Scientist: The target is the S23 ribosomal protein from Sphingobacteriaceae.

Target sequence: MATYTNFEDLEIWKSAALLAEKIYLISDEIPLKHDFGMKDQIRRSAASISNNIAEGFEYGNNKDFIRFLRYAKGSTGEFRNQLILLFRANKIEESFYNKMYNDAIVLGKMIGSFMKYLIEFEKQKELNTKVISVNRNF

Starting binder sequence: MNEELKKLLSEEDFATYYAAYMFAKIRGVDIERFNEAAKEAAKKLKSGEITKKEFVKILHEAVMQ

Predicted structure:
């Protein structure tokens, strides 16, 4: 019996979604609630991580997935940049900033490791293809 | 998540295992069997019996199962 996996089953997606959830909640509170520019930017940056993971997964092949994981990893950097700006502007407390910043670093490392694994897996698949007929599967 | 693997592996090597684990789930392989192979490989890596390159190769082979 085959087990079907969805993008929401991936730990990298779960971690990204949790970051976005925390941002949505805090950005609806003062002081961010009424700072629409900063609110919009941090929400977009946070959501972009999980969005790229989900889109990459749904293409159903590793080459597209690797490309979108690269975008997701870049989004973790953009998100960390926004956190720095919010903290320096006194829009979030130090404890929240430290936790989110560290979680974003961990997430970026997880995404990078997954990308690296998939890239190496595709290299091994190509070497096998030079010996055997092409078989294009996940 | 396998807590024994977390104890056996460095942070970097655990990240590699976890990447393979996520891909094993995507491919629909037997996760219990995959984790057994990963655990055995992790013990060998810790003892120095195999290299990091050999560890990664074992994980790739287990994902292909």
């Amino acid at each position: 019996m085959a087990t079907y996996t969805n993008f929401e089953d991936l730990e990298i997606w779960k971690s990204a979604a949790l970051l976005a959830e925390k941002i949505y909640l805090i950005s609806d509170e003062i002081p961010l609630k009424h700072d629409f520019g900063m609110k919009d930017q941090i929400r977009r940056s946070a959501a972009s991580i999980s969005n790229n993971i989900a889109e990459g997964f749904e293409y159903g092949n590793n080459k597209d997935f690797i490309r979108f994981l690269r975008y997701a990893k870049g989004s973790t950097g953009e998100f960390r940049n926004q956190l720095i700006l919010l903290f320096r502007a006194n829009k979030i407390e130090e404890s929240f900033y430290n936790k989110m910043y560290n979680d974003a670093i961990v997430l970026g490392k997880m995404i990078g490791s997954f990308m690296k694994y998939l890239i190496e897996f595709e290299k091994q698949k190509e070497l096998n293809t030079k010996v055997i007929s092409v078989n294009r599967n996940f | 998540m396998n807590e024994e693997l977390k104890k056996l592996l460095s942070e970097e090597d655990f990240a590699t295992y976890y990447a393979a684990y996520m891909f094993a789930k995507i491919r629909g392989v037997d996760i219990e069997r995959f984790n057994e192979a990963a655990k055995e490989a992790a013990k060998k890596l810790k003892s120095g019996e195999i290299t990091k390159k050999e560890f990664v190769k074992i994980l790739h082979e287990a994902v292909m199962q």

Colleague: Every structure and binding effect we discuss is computed, not measured.

Scientist: Relative to the starting binder, our baseline, would p.Ala19Gly with p.Phe23Ile be expected to raise or lower binding?

Colleague: Lower it, most likely. Both sit in the binder's second helix. Ala19 rests against target Ser113, Phe114 and Tyr117, while Phe23 reaches target Asn62, Tyr117, Leu118, Phe121 and Phe138. The mutant has no reliable placement. Glycine can loosen a helix and isoleucine covers less surface than a ring, so either could be responsible.

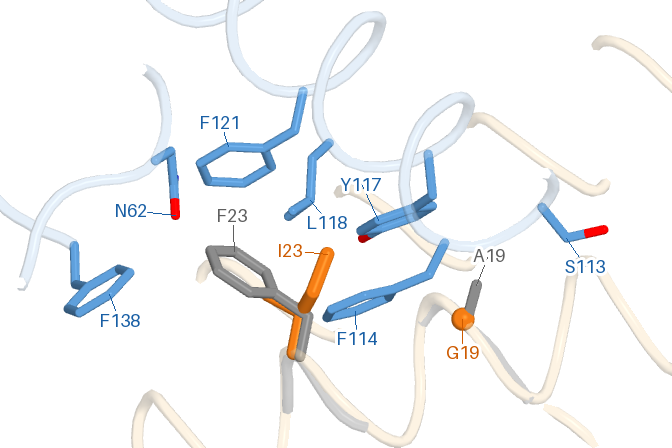
Changes p.Phe23Ile and p.Ala19Gly overlaid on the earlier pose near target Phe114, Tyr117 and Phe121, with old side chains gray, new ones orange and target residues blue. Only one of the repeated predictions is pictured each time, with dashes for its possible hydrogen bonds; the discussion ignores those that don't recur across predictions.

Scientist: How does p.Phe23Asn alone affect recognition of the target?

Colleague: Predicted recognition suffers, and the docking becomes uncertain. A small polar amide is probably a poor substitute for a ring among the target's aromatic and aliphatic side chains.

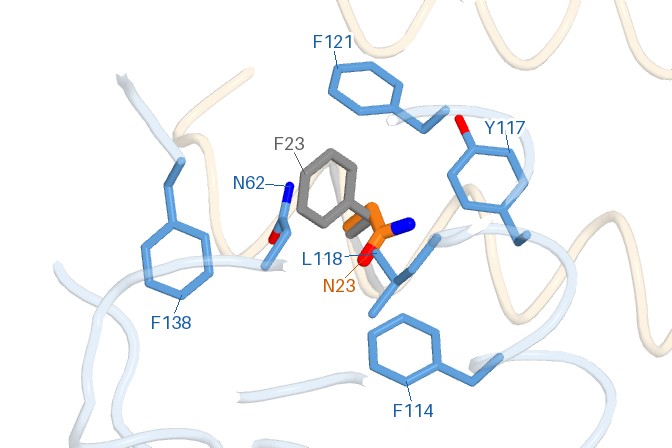
Change p.Phe23Asn overlaid on the earlier pose near target Tyr117, Leu118 and Phe121.

Scientist: Do p.Tyr18Lys, p.Met22Phe and p.Arg27Leu together give a predicted gain of affinity?

Colleague: No, they reduce predicted affinity. In the baseline, binder Tyr18 lies against target Glu11 and Met110, Met22 meets target Ile12 and Phe114, and Arg27 just grazes target Phe138. No dependable pose emerges. Losing the tyrosine ring or stiffening position 22 might matter, but the effects can't be separated.

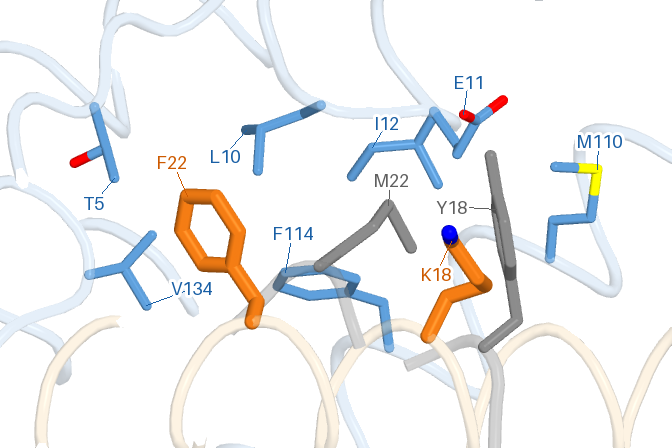
Changes p.Met22Phe and p.Tyr18Lys near target Glu11, Ile12, Met110 and Phe114.

Scientist: Is the mutant with p.Ala15Gly, p.Phe23Arg and p.Lys25Ile predicted to bind better than the baseline?

Colleague: No, modelled binding declines, with no clear placement. Binder Ala15 only brushes target Ser113, and Lys25 makes a backbone hydrogen bond with target Thr5. Putting a charge into Phe23's hydrophobic surroundings is a plausible cause, though it isn't isolated here.

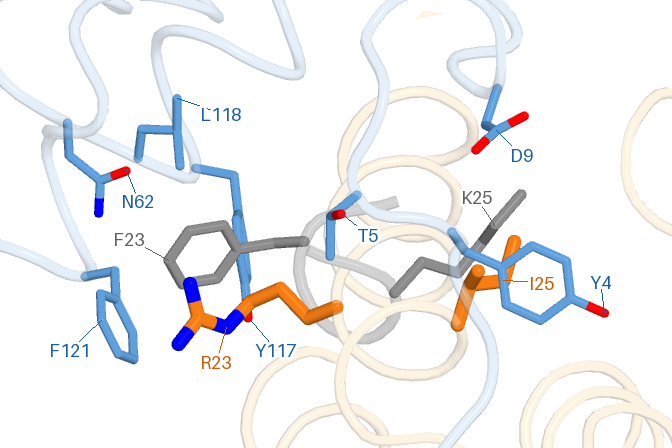
Changes p.Phe23Arg and p.Lys25Ile near target Thr5, Tyr117, Leu118 and Phe121.

Scientist: Would p.Met64Phe be expected to raise or lower binding?

Colleague: Lower it, by the prediction. Met64, in the binder's fourth helix, leans on target Phe121. An aromatic partner might seem suitable, yet the mutant doesn't settle convincingly. Perhaps the spot needs methionine's ability to bend.

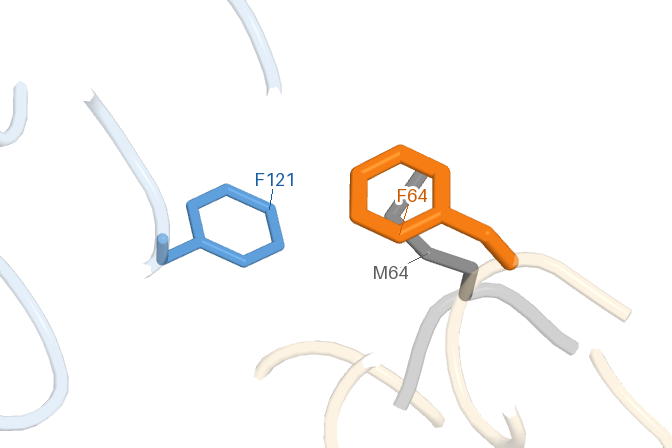
Change p.Met64Phe beside target Phe121.

Scientist: What does p.Met22His do to recognition?

Colleague: It suffers in the model, and the pose is unreliable. Methionine offers target Ile12 and Phe114 a flexible, nonpolar chain. Histidine is rigid and more polar, which probably suits those neighbours less.

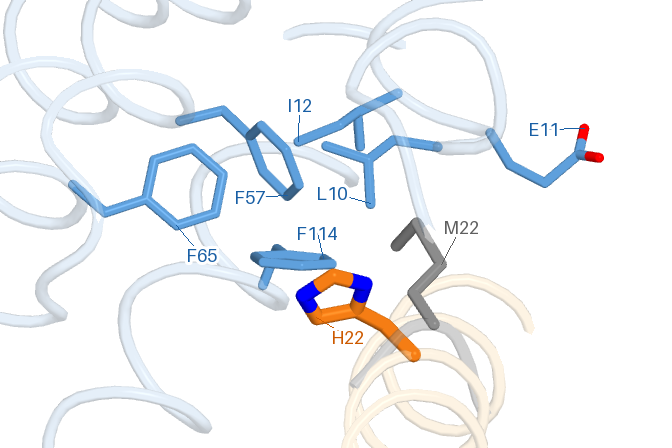
Change p.Met22His near target Leu10, Ile12 and Phe114.

Scientist: Is p.Ile26Met predicted to be a gain-of-affinity substitution?

Colleague: Yes, predicted affinity improves. Ile26, in the binder's second helix, touches target Leu10, Phe57 and Phe138. Methionine instead meets target Tyr4, Phe65 and Phe114, so its longer, unbranched chain may fit this aromatic cluster better in this sequence. This mutant becomes the baseline.

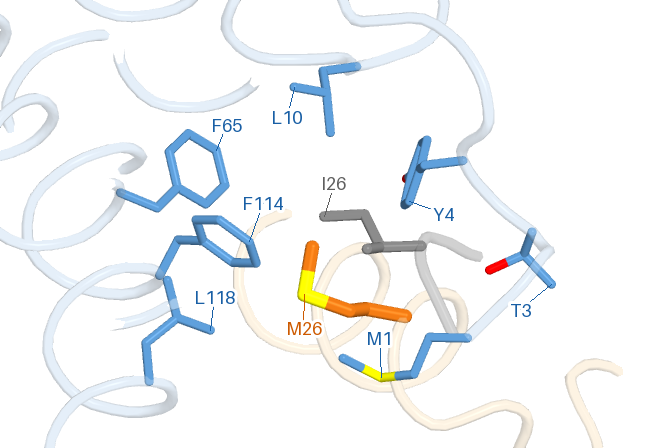
Change p.Ile26Met near target Tyr4, Phe65 and Phe114.

Scientist: Against that baseline, is modelled binding improved by p.Ala15Glu, p.Ala19Met and p.Ala20Leu?

Colleague: No, predicted binding falls sharply. These binder alanines lie close against a target helix: Ala15 at Met110, Ala19 at Ser113 and Phe114, and Ala20 at Tyr117. Enlarging them all may hold the helices apart, which would fit the lack of a credible pose.

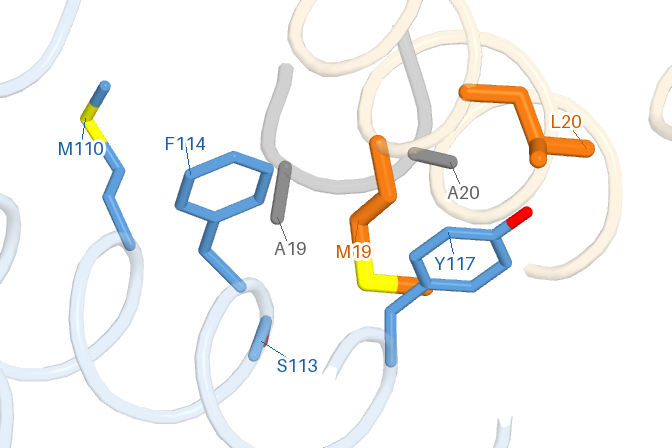
Changes p.Ala19Met and p.Ala20Leu near target Ser113, Phe114 and Tyr117.

Scientist: Would p.Ala19Tyr with p.Ala20Leu be expected to raise or lower binding?

Colleague: Lower it, most likely by a lot, again without a trustworthy pose. Binder position 15 is untouched this time, which points to limited room around target Ser113, Phe114 and Tyr117. Both mutants carry Leu20, though, so position 19 can't be blamed alone.

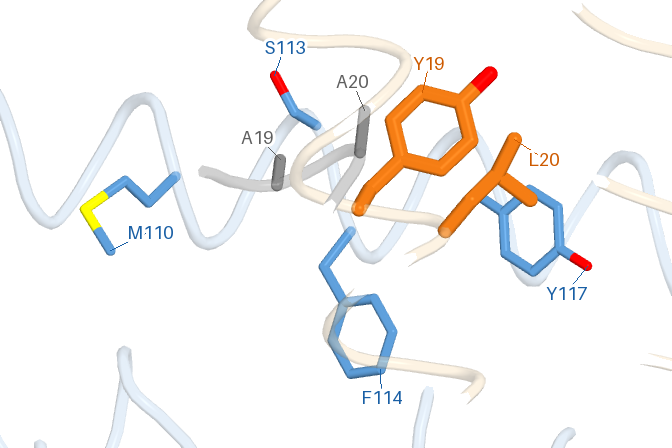
Changes p.Ala19Tyr and p.Ala20Leu near target Ser113, Phe114 and Tyr117.

Scientist: How is recognition affected by p.Glu11Trp, p.Ala15Leu and p.Tyr18Arg?

Colleague: It probably suffers, though the prediction is uncertain. The binder's Glu11 hydrogen-bonds to target Asn102 and sits near the like-charged Asp103; tryptophan trades that for contact with target Val106. Leu15 keeps target Met110 and adds Lys109. Arg18 also keeps Met110 and forms a salt bridge with the target's Glu11, while binder His60 picks up target Glu120. These look like reasonable contacts and don't explain the result.

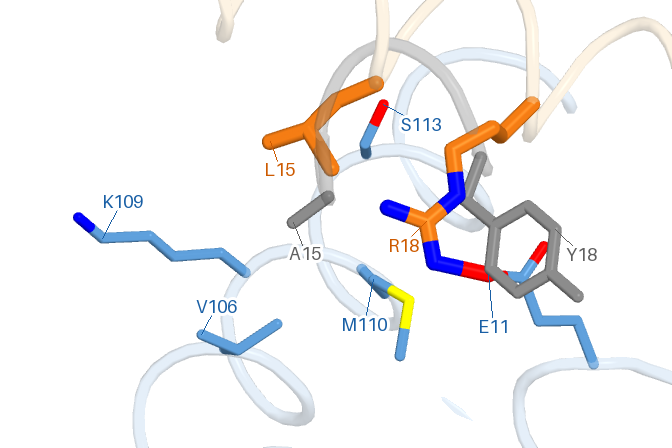
Changes p.Tyr18Arg and p.Ala15Leu near target Glu11, Lys109 and Met110.

Scientist: With Met26 in place, is p.Phe23Asn expected to be a gain-of-affinity substitution?

Colleague: No, it greatly reduces predicted affinity. Here binder Phe23 nestles among target Phe114, Tyr117, Leu118 and Phe121, and with asparagine the placement is doubtful again. Met26 apparently can't make up for the ring.

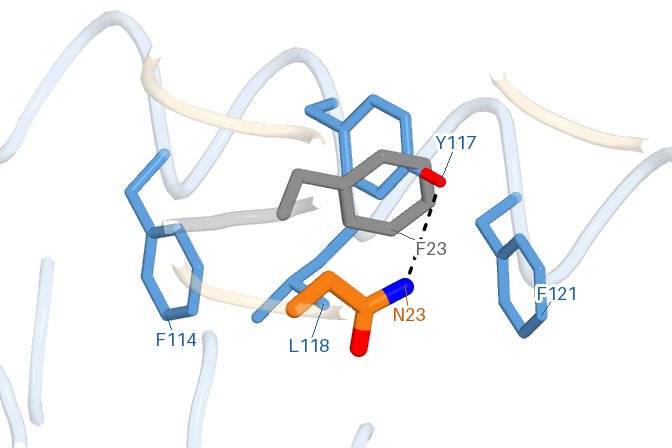
Change p.Phe23Asn near target Phe114, Tyr117, Leu118 and Phe121.

Scientist: Is the p.Leu59Met mutant predicted to have improved binding?

Colleague: No, computed binding declines steeply, and no firm pose is found. Leu59, in the binder's fourth helix, hardly reaches target Tyr117. So faint a contact doesn't account for so large a drop.

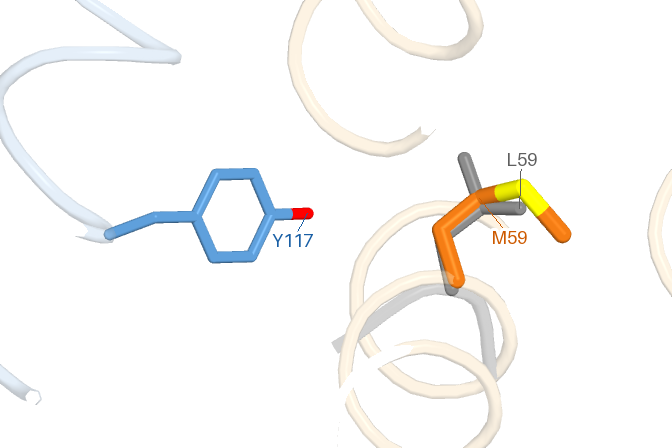
Change p.Leu59Met overlaid on the earlier pose beside target Tyr117.

Scientist: Would p.Ala15Leu by itself be predicted to raise or lower binding?

Colleague: Raise it, most likely. Alanine touches only target Met110, whereas leucine also lies along Lys109, and a backbone hydrogen bond to target Ser113 appears. The binder's Glu11 gains a salt bridge with Lys109, although its Phe23 loses target Phe114 and its His60 loses target Tyr117. Leucine plausibly covers more of the methionine and the lysine's nonpolar stem. This becomes the baseline, and it suggests that the earlier mutant containing Leu15 was held back by Trp11, Arg18 or both.

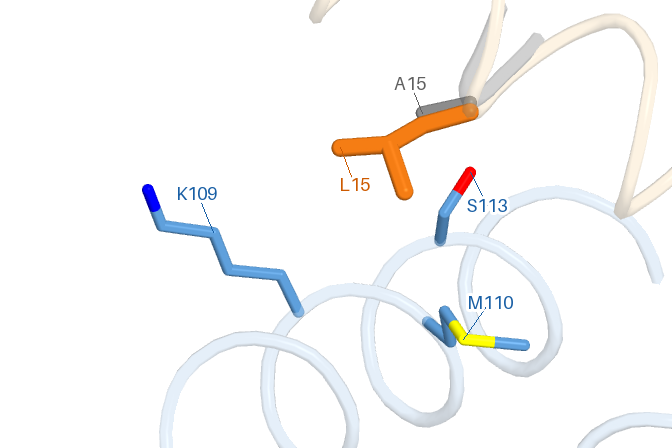
Change p.Ala15Leu near target Lys109, Met110 and Ser113, with the old binder overlaid on the new pose.

Scientist: What do p.Ala19Ile, p.Met22Trp and p.Phe23Thr do to recognition?

Colleague: Predicted recognition suffers badly, leaving no convincing arrangement. Binder Ala19 sits against target Phe114 and Tyr117, Met22 against target Leu10, Glu11, Ile12 and Phe114, and Phe23 against target Tyr117, Leu118 and Phe121. The mutant may crowd the first two sites while underfilling the third.

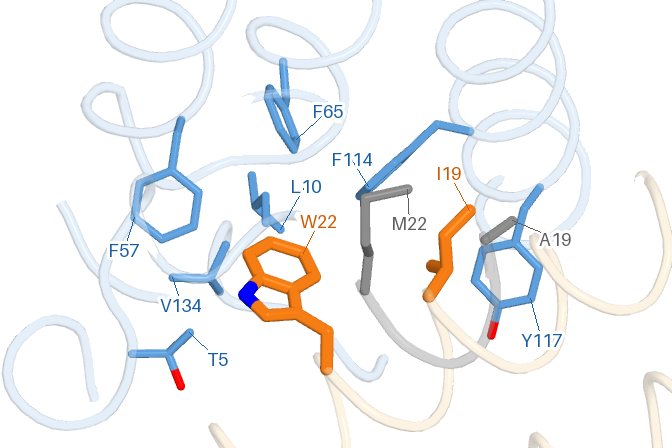
Changes p.Met22Trp and p.Ala19Ile near target Leu10, Phe114 and Tyr117.

Scientist: Is p.Lys25Arg with p.Met26Ile expected to be a gain-of-affinity combination?

Colleague: Yes, predicted affinity improves. Binder Lys25 has hydrogen bonds with target Thr5 and Asp9 and a salt bridge with target Glu11, but sits near the like-charged Lys14. Arginine moves to the target's N-terminus, lying against Met1 and Tyr4 and hydrogen-bonding to the backbones of Ala2 and Tyr4. The restored Ile26 keeps target Leu10 and Phe57, exchanging Phe65 and Phe114 for Tyr4. Binder Ile31 also gains target Met1, and His60 gains target Tyr117 and Glu120.

Since methionine was favored at 26 earlier, either arginine drives the gain or the preference there depends on its neighbours. Both changes enter the baseline.

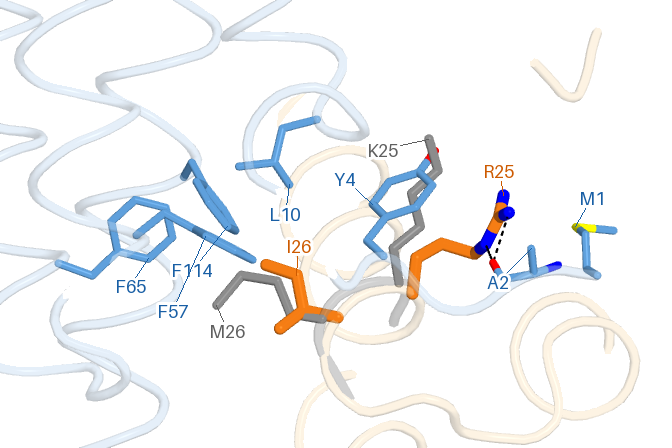
Changes p.Met26Ile and p.Lys25Arg near target Met1, Ala2, Tyr4, Leu10 and Phe57.

Scientist: Compared with that, does p.Ala20Gly with p.Phe23Asn improve computed binding?

Colleague: No, predicted binding declines, although this mutant does hold a pose. Gly20 scarcely reaches target Tyr117, where alanine was in contact. Asn23 retains target Tyr117 and Leu118 but loses Asn62 and Phe121, and binder Met22 loses target Glu11. Binder Arg25, Ile26 and Arg27 gain target Glu11, Phe114 and Phe121 respectively, which apparently doesn't repay the lost nonpolar surface.

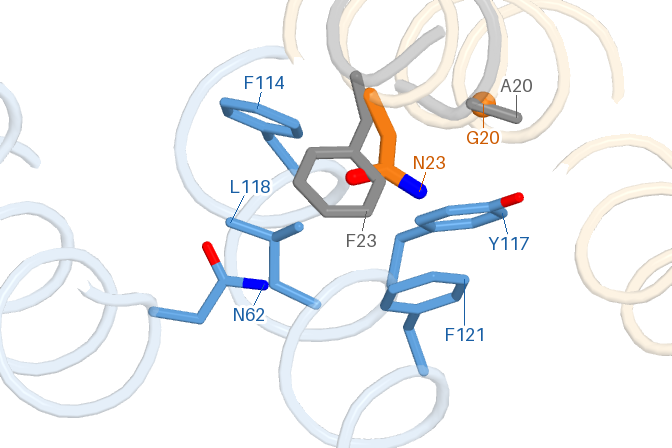
Changes p.Phe23Asn and p.Ala20Gly near target Asn62, Tyr117, Leu118 and Phe121.

Scientist: Would p.Arg27Ile, p.Leu59Met and p.His60Val together be expected to raise or lower binding?

Colleague: Raise it, most likely. Binder Arg27 only skims target Phe121, and isoleucine makes no lasting contact. Met59 forms a backbone hydrogen bond with target Tyr117, which leucine just brushed. Val60 keeps histidine's partners, target Tyr117, Glu120 and Phe121, and adds Gln124. Binder Val56, Met64 and Phe23 gain target Glu120, Gln124 and Phe114 respectively.

Compact valine may let the fourth helix sit closer, but no change can be credited separately. Met59 alone was strongly unfavorable in an earlier baseline, so context seems to matter. All three are carried forward.

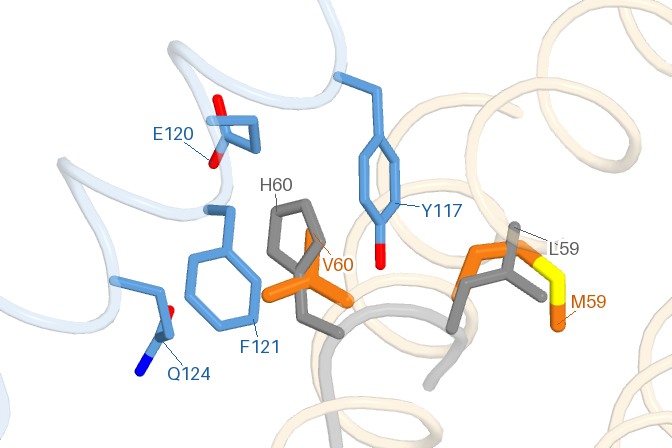
Changes p.His60Val and p.Leu59Met near target Tyr117, Glu120, Phe121 and Gln124.

Scientist: How do p.Leu15Met, p.Tyr18Phe and p.Asp30Glu affect recognition?

Colleague: Predicted recognition looks essentially the same, so the baseline stays. Met15 keeps target Lys109 and Met110, and Phe18 keeps target Glu11 and Met110, suggesting that the tyrosine hydroxyl adds little. Position 30, in a binder loop, has no persistent target contact either way. Binder Met22 gains target Met110, while Phe23 loses target Phe114.

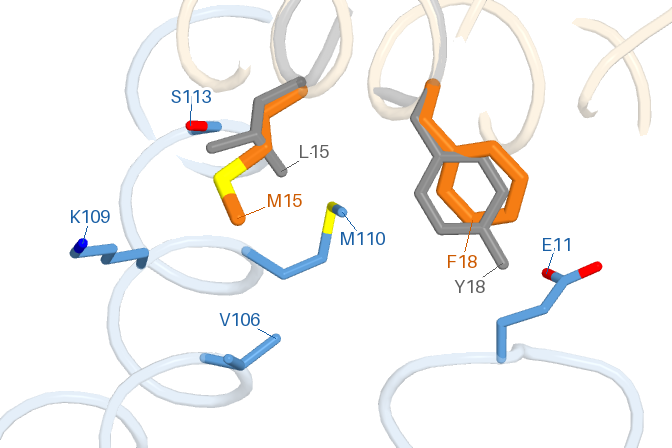
Changes p.Leu15Met and p.Tyr18Phe near target Glu11, Lys109 and Met110.

Scientist: Which design comes out best overall?

Colleague: The one carrying p.Ala15Leu, p.Lys25Arg, p.Arg27Ile, p.Leu59Met and p.His60Val, with position 26 back at isoleucine. It is predicted to bind far better than the start, with a confidently modelled interface.

Final binder sequence: MNEELKKLLSEEDFLTYYAAYMFARIIGVDIERFNEAAKEAAKKLKSGEITKKEFVKIMVEAVMQ

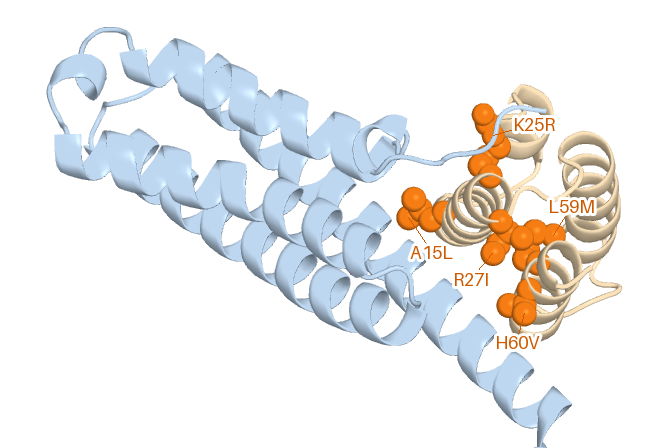
The whole final complex, with the target pale blue, the binder pale orange and side chains that differ from the start as orange spheres.

Scientist: So what does this target want from a binder?

Colleague: The predictions favor a largely nonpolar face on the binder's second helix. It needs Phe23 against target Phe114, Tyr117, Leu118 and Phe121, flexible Met22 by target Ile12 and Phe114, and alanines at 19 and 20 beside target Tyr117. Leucine or methionine at 15 and an aromatic ring at 18 suit target Met110, with binder Glu11 pairing with target Lys109. Arg25 with Ile26 engages the target's N-terminal stretch. On the fourth helix, Met59 and Val60, introduced together with Ile27, join Met64 along the target surface from Tyr117 to Lys125.

The predictions argue against polar or smaller residues at 23, rings at 22 or 64, and Met59 on its own. Bulk or glycine at 19 and 20 also looks best avoided, though that evidence comes only from combined changes.